# Design review: a nanobody against an alphaproteobacterial DUF1311 protein

The target was a DUF1311 domain-containing protein from Alphaproteobacteria.

Target sequence: MIRKILAAALVAAPLSATSVLADADLGKEDSCKYQGQVMSAVQQARLDRVPQAQVEDTIRATSPDWPANFSNAIPQLTAHVYQMKRRDLKQYDLGEVFEAQCLENWEQIQTMKKNLADN

Starting nanobody, numbered sequentially along its chain: QVQLQESGGGLVQPGGSLRLSCAASGTSLSLTNIGWYRQAPGKERELVASIIFFINKDYAESVEGRFTISRDNVKNTLYLQMNSLKPEDTAMYYCRDYNSGSWGQGTQVTVSS

Modelled complex:
Amino acid sequence: MIRKILAAALVAAPLSATSVLADADLGKEDSCKYQGQVMSAVQQARLDRVPQAQVEDTIRATSPDWPANFSNAIPQLTAHVYQMKRRDLKQYDLGEVFEAQCLENWEQIQTMKKNLADN
Amino acid sequence: QVQLQESGGGLVQPGGSLRLSCAASGTSLSLTNIGWYRQAPGKERELVASIIFFINKDYAESVEGRFTISRDNVKNTLYLQMNSLKPEDTAMYYCRDYNSGSWGQGTQVTVSS
Repeated sequence: MIRKILAAALVAAPLSATSVLADADLGKEDSCKYQGQVMSAVQQARLDRVPQAQVEDTIRATSPDWPANFSNAIPQLTAHVYQMKRRDLKQYDLGEVFEAQCLENWEQIQTMKKNLADN
Repeated sequence: QVQLQESGGGLVQPGGSLRLSCAASGTSLSLTNIGWYRQAPGKERELVASIIFFINKDYAESVEGRFTISRDNVKNTLYLQMNSLKPEDTAMYYCRDYNSGSWGQGTQVTVSS
């Protein structure tokens, strides 16, 4: 138990205390994993019928394991998710989709901005 | 099968505004990367604005501050609000669903005195 508590506290506390440097040192894979977890929490809030205005506070109150600055995306993701059709929410794991798109965007952004005329 | 239908183009004076729409079927725009492109006569098709990674909006430098991309997930429709239009904005405008690679047939925007 102490090791689980220390590991959770160390992960949360060091990342929070050095968030800018820790984010700069996070690789694409870790950053995309955490962003997927944030999206998964937003999707679960909607499935649990949390009122849209309360989603950010509800998620932050769970003391999530991801670096605190990733929670800054919750309002924009909430607006998107709460406008989605129920069918899509039941059919897709948005955390998985968001993580996959995060990884894809890391390489794809330059291609999409410059030379997408021929495909 | 994905289908994209653009509308809202037309003739407008410099400084005017237009709002383009792209109605999608066969795909959910809430889950796809999507964007607006334009092609002027004799030029290559260029990216104008996109929404990628669900919520990230990006704009060509030439339109930043004048154009706003948005998406309505309920109506499954992509929008481009174009303000302060200039003659160099004259082009055929296309929407694209990046996941399927599909294009619409385009809507003409002409900015002329």

All structures and outcomes here were computed predictions rather than measurements.

## Leucine 31 to asparagine

The first trial changed the binder's CDR1 leucine 31 to asparagine. Leu31 lay against target Met84 and Tyr92, and its backbone hydrogen-bonded to target Gln101. The variant showed a large loss in predicted affinity. No reliable pose emerged, perhaps because a polar amide suited that hydrophobic patch poorly.

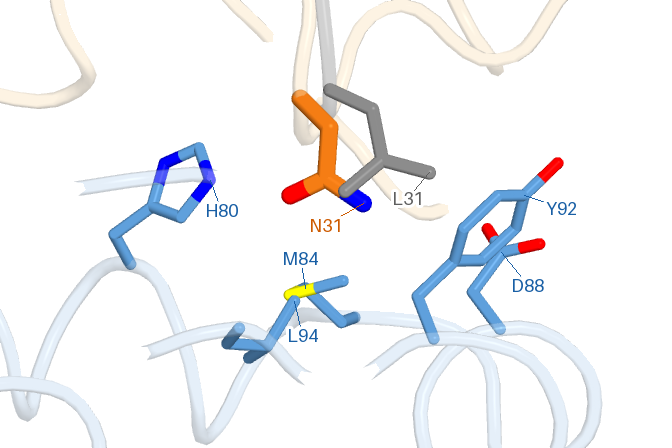
Leucine 31 (gray) to asparagine (orange), overlaid on the earlier pose, with target residues including Met84 and Tyr92 in blue. These views use one predicted model apiece and draw its polar contacts as dashes; the text follows the consensus of the predictions, so the two can differ.

## Phenylalanine 54 to tyrosine

In CDR2, phenylalanine 54 was changed to tyrosine. The ring sat among target Met39, His80, Val97, Phe98 and Gln101. This seemed to hurt predicted binding badly. The complex could not be placed with confidence; the largely nonpolar pocket may have offered the added hydroxyl neither room nor a partner.

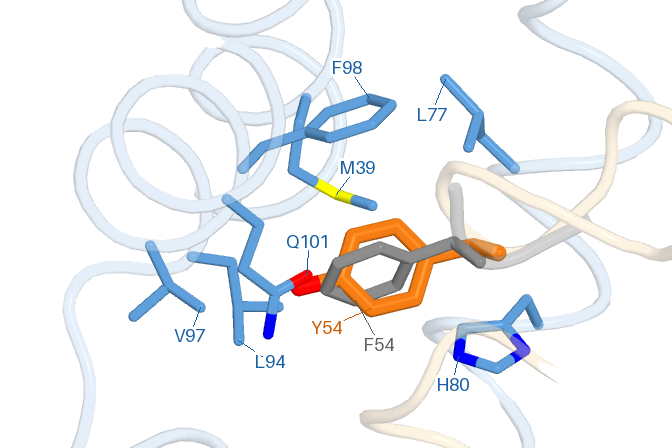
Phenylalanine 54 to tyrosine, among target Met39, His80, Val97 and Phe98.

## Leucine 31 to valine

This trial changed leucine 31, the neighbor of target Met84 and Tyr92, to valine. Modelled binding was enhanced, and the variant became the baseline. Val31 gave up target Met84 but kept the Tyr92 contact and the backbone bond to Gln101. Binder Ser28 now reached target Tyr92, and binder Phe54 reached target Leu94, suggesting that a shorter hydrophobic side chain let both loops settle closer.

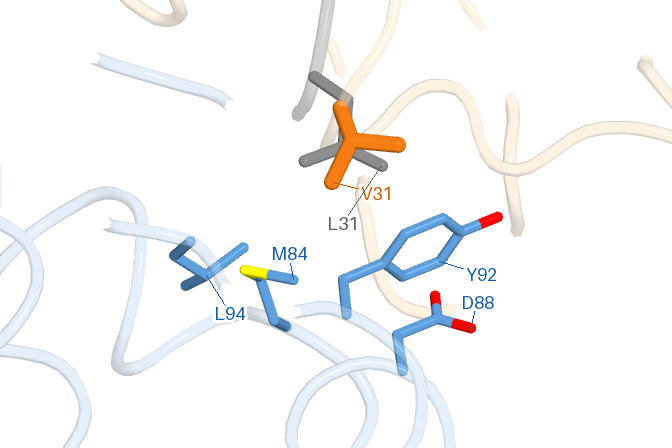
Leucine 31 to valine, near target Met84, Tyr92 and Leu94.

## Lysine 57 to threonine

CDR2 lysine 57, which had no persistent target contact, was changed to threonine. The model expected essentially unaltered binding, so lysine stayed. Thr57 only grazed target Met112, and binder Ile55 lost a contact with target Leu77. The positive charge appeared dispensable in this pose.

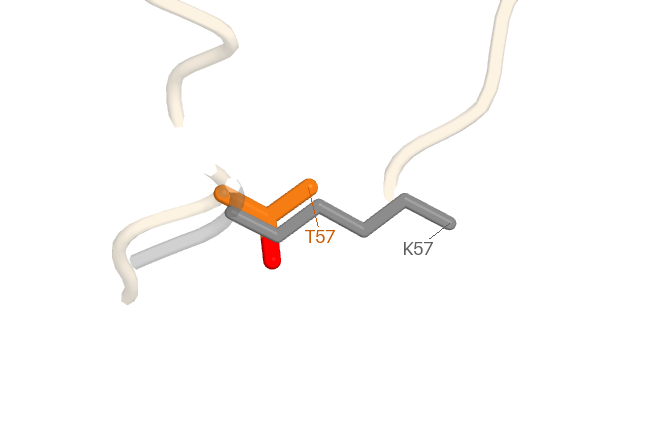
Lysine 57 to threonine, with no target residue near enough to draw.

## Asparagine 33 to leucine

CDR1 asparagine 33, which brushed target Gln101 and Asn105, was changed to leucine. According to the prediction, the variant bound far worse than the baseline. It had no dependable pose. A bulkier, nonpolar group may have fitted badly beside those two target amides.

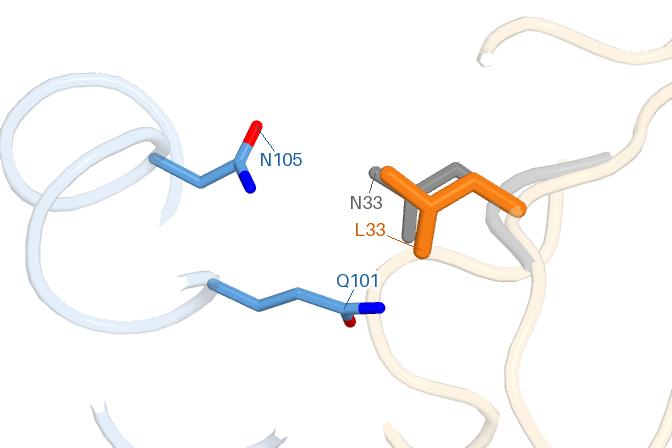
Asparagine 33 to leucine, overlaid on the earlier pose beside target Gln101 and Asn105.

## Lysine 57 to glycine

Next, lysine 57, still without a lasting target contact, was changed to glycine. Predicted affinity fell sharply. No trustworthy pose remained, and the contacts did not explain why. Since threonine had been tolerated, glycine's flexibility may have loosened the backbone supporting CDR2.

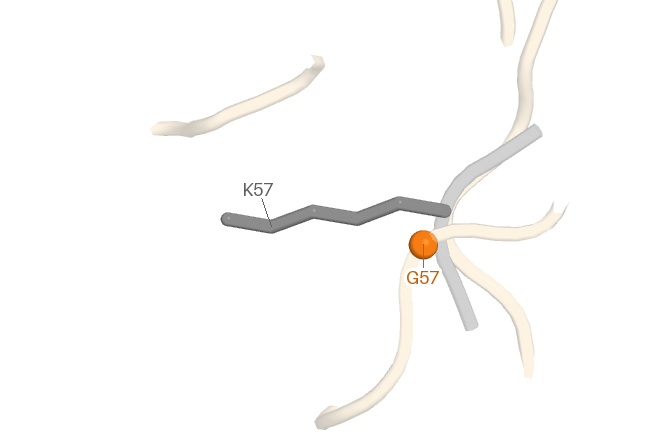
Lysine 57 to glycine, with no target residue in drawing range.

## Asparagine 33 to histidine

Asparagine 33, at the fringe of target Gln101 and Asn105, was changed to histidine. The substitution seemed very harmful to computed binding. His33 pressed against both residues and hydrogen-bonded to Asn105, but the pose moved and binder Ser28 lost target Tyr92. As with leucine, extra bulk probably disturbed the fit, outweighing the new bond.

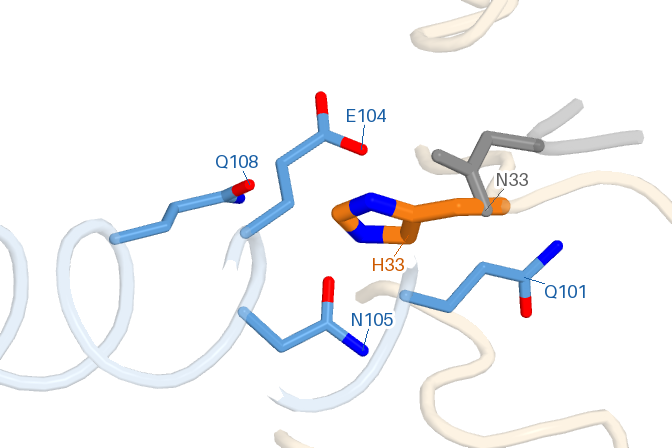
Asparagine 33 to histidine, facing target Gln101, Glu104, Asn105 and Gln108.

## Serine 30 to asparagine

CDR1 serine 30 was changed to asparagine. It rested on target Met84 and made a backbone hydrogen bond to target His80. Modelled binding was greatly diminished. No convincing pose was found, possibly because a larger side chain left too little room for that close backbone approach.

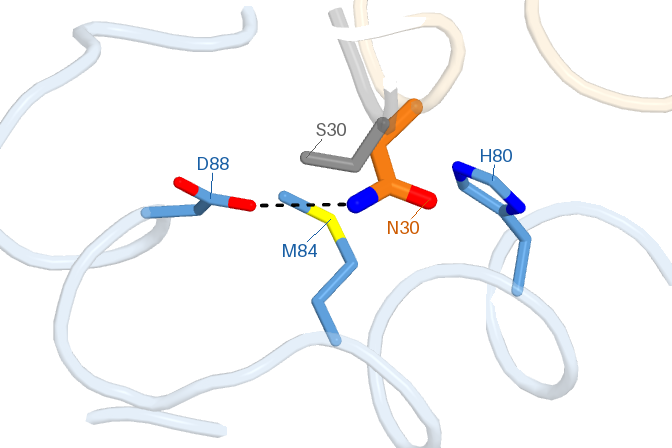
Serine 30 to asparagine, near target His80, Met84 and Asp88.

## Leucine 29 to isoleucine and valine 31 to leucine

This trial paired leucine 29 to isoleucine with valine 31 to leucine. Leu29 had no regular target contact, while Val31 touched target Tyr92 and bonded through its backbone to target Gln101. The model expected much weaker binding. Ile29 stayed off the target and Leu31 kept valine's contacts, but binder Ser28 lost target Tyr92. The pair may have reshaped CDR1, though the loss could not be assigned to either substitution alone.

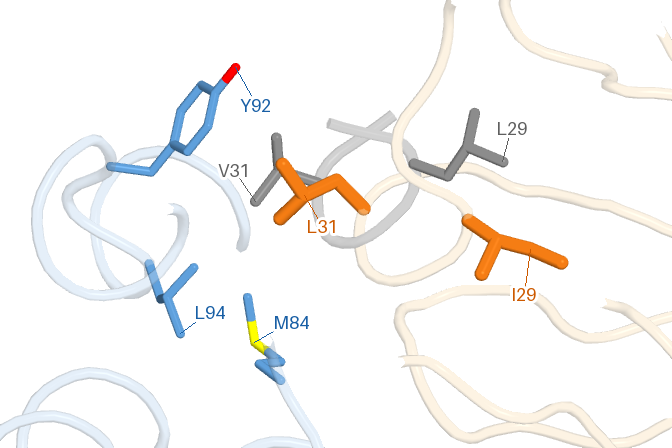
Leucine 29 to isoleucine and valine 31 to leucine, near target Met84, Tyr92 and Leu94.

## Phenylalanine 54 to tyrosine, with valine 31

Phenylalanine 54 to tyrosine was tried on the Val31 baseline, where the ring's contacts also included target Leu94. The prediction put its binding far below the baseline's. Again the pose was unresolved, which strengthened the inference that this pocket could not accommodate a hydroxyl.

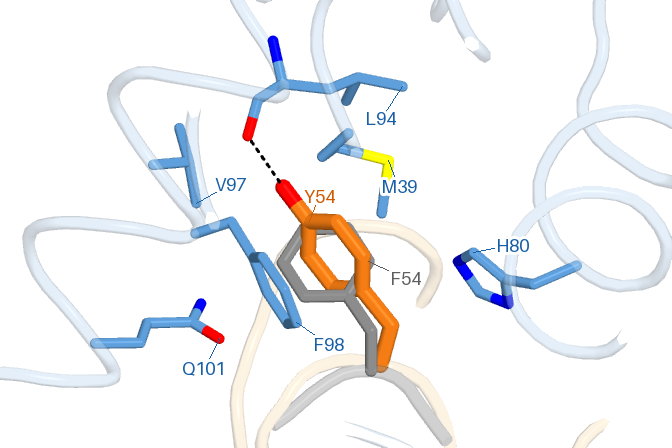
Phenylalanine 54 to tyrosine, surrounded by target Met39, His80, Leu94, Val97 and Phe98.

## Valine 31 to tryptophan

Valine 31, beside target Tyr92 and bonded through its backbone to target Gln101, was changed to tryptophan. The variant suffered a steep loss in computed affinity. It yielded no credible pose. The indole was probably too big for a site that had preferred valine to leucine.

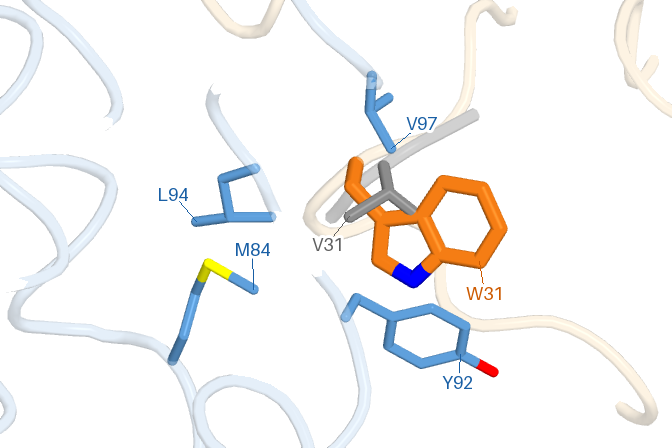
Valine 31 to tryptophan, near target Met84, Tyr92, Leu94 and Val97.

## Threonine 32 to asparagine and phenylalanine 53 to asparagine

Threonine 32 to asparagine, in CDR1, was combined with phenylalanine 53 to asparagine, in CDR2. Thr32 made no consistent target contact, whereas Phe53 lay against target Gln35, Phe98, Gln101, Cys102 and Ile109. The pair seemed to help predicted binding, and both were carried into the baseline.

Asn32 remained clear of the target. Asn53 kept the ring's partners except Gln35 and added a hydrogen bond to the target's Cys102 backbone. Binder Asn73 gained target Gln83, while binder Ser28 lost target Tyr92, and binder Ile55 and Arg71 lost contacts with target His80. An amide plausibly suited the partly polar site around position 53, but neither substitution was tested alone.

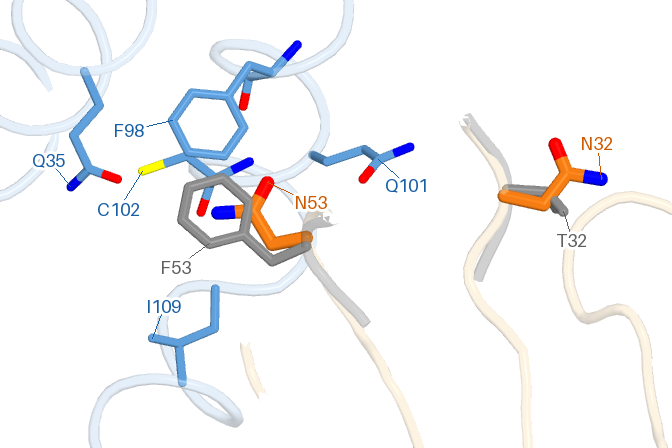
Threonine 32 and phenylalanine 53 to asparagine, with target Gln35, Phe98, Gln101, Cys102 and Ile109.

## Isoleucine 52 to glutamate

CDR2 isoleucine 52, in contact with target Gln108, Ile109 and Met112, was changed to glutamate. Modelled binding was severely weakened. Glu52 retained only Met112, and binder Asn53 also lost target Ile109, although binder Leu47 reached target Met112. A charged carboxylate was likely a poor match for this mostly hydrophobic surface.

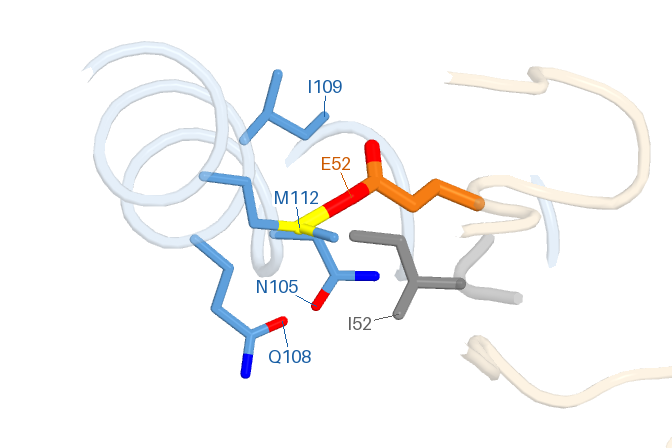
Isoleucine 52 to glutamate, beside target Asn105, Gln108, Ile109 and Met112.

## Phenylalanine 54 to serine

Phenylalanine 54 was changed to serine, removing the ring held by target Met39, His80, Leu94, Val97, Phe98 and Gln101. The model anticipated greatly reduced binding. No stable placement was found, presumably because a small polar side chain left the pocket empty.

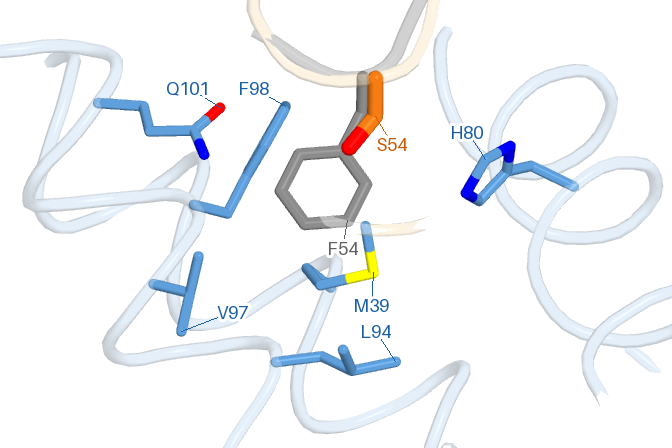
Phenylalanine 54 to serine, overlaid on the earlier pose among target Met39, His80, Leu94 and Phe98.

## Phenylalanine 54 to leucine

In the same pocket, phenylalanine 54 was changed to leucine. The variant was predicted to bind worse than the baseline, though by less than the serine variant. Leu54 kept target His80, Val97 and Phe98 but missed Met39, Leu94 and Gln101, while binder Ile55 picked up target His80 and Phe98. Hydrophobicity apparently preserved a pose, but leucine filled the pocket less completely than the ring.

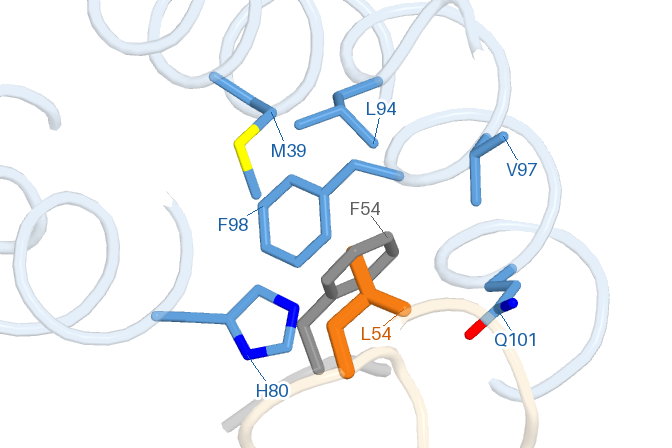
Phenylalanine 54 to leucine, with target Met39, His80, Leu94, Val97, Phe98 and Gln101.

## Asparagine 53 to glutamine

Asparagine 53 was changed to glutamine. It had touched target Phe98, Gln101, Cys102 and Ile109 and hydrogen-bonded to the Cys102 backbone. The variant gained predicted affinity and became the baseline. The pose shifted, and Gln53 hydrogen-bonded instead to target Gln35 and the Phe98 backbone. It still lay against target Phe98, Gln101 and Cys102 but left Ile109, and binder Ile52 left target Met112. The extra methylene probably brought the amide within reach of better partners.

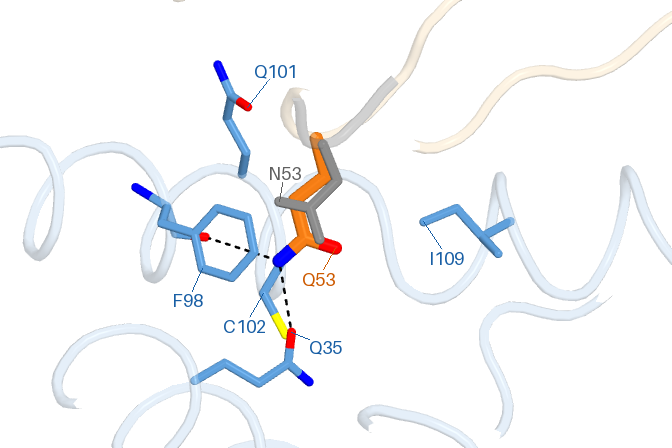
Asparagine 53 to glutamine, with the earlier binder overlaid on the new pose near target Gln35, Phe98, Gln101 and Cys102.

## The resulting design

The best design carried leucine 31 to valine, threonine 32 to asparagine and phenylalanine 53 to glutamine. It was predicted to bind far better than the starting nanobody, with a confidently modelled interface.

Final sequence: QVQLQESGGGLVQPGGSLRLSCAASGTSLSVNNIGWYRQAPGKERELVASIIQFINKDYAESVEGRFTISRDNVKNTLYLQMNSLKPEDTAMYYCRDYNSGSWGQGTQVTVSS

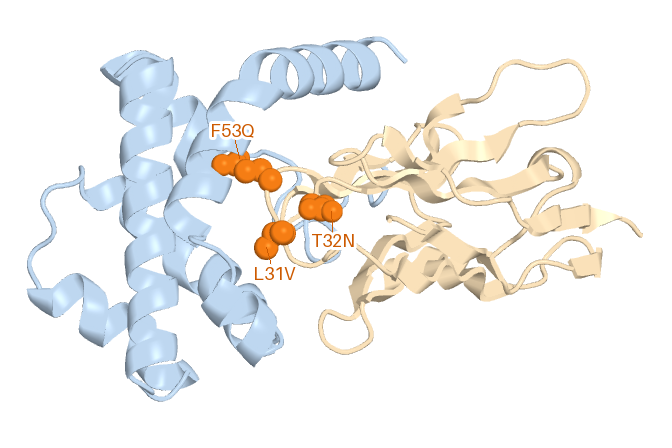
The whole final complex, with the target pale blue, the binder pale orange and the substituted side chains as orange spheres.

## What this target wants from a binder

The predictions favored CDR1 and CDR2 working together against a mostly helical surface. Binder Phe54 appeared to be the anchor, filling the pocket formed by target Met39, His80, Leu94, Val97, Phe98 and Gln101. Leucine was a weaker stand-in, and tyrosine and serine fared far worse. Beside it, binder position 53 did best with glutamine, whose amide reached target Gln35 and the Phe98 backbone. Binder position 52 preferred hydrophobic isoleucine to glutamate.

In CDR1, the predictions favored compact side chains: serine at 30 by target His80 and Met84, valine at 31 against target Tyr92, and asparagine at 33. Asn32 was retained, but its own contribution remained unknown.

Other final contacts were never tested by substitution. Binder Ser28 bonded to target Asp88, Ile55 lay against target Gln76 and Leu77, and framework Arg71 and Asn73 met target His80. Binder Lys57, Tyr59 and Glu64 also touched the target's N-terminal loop in the final pose.

The substitutions to avoid, on these predictions, were added bulk at binder positions 30, 31 and 33, a polar side chain at 31 or 54, a negative charge at 52, and glycine at 57.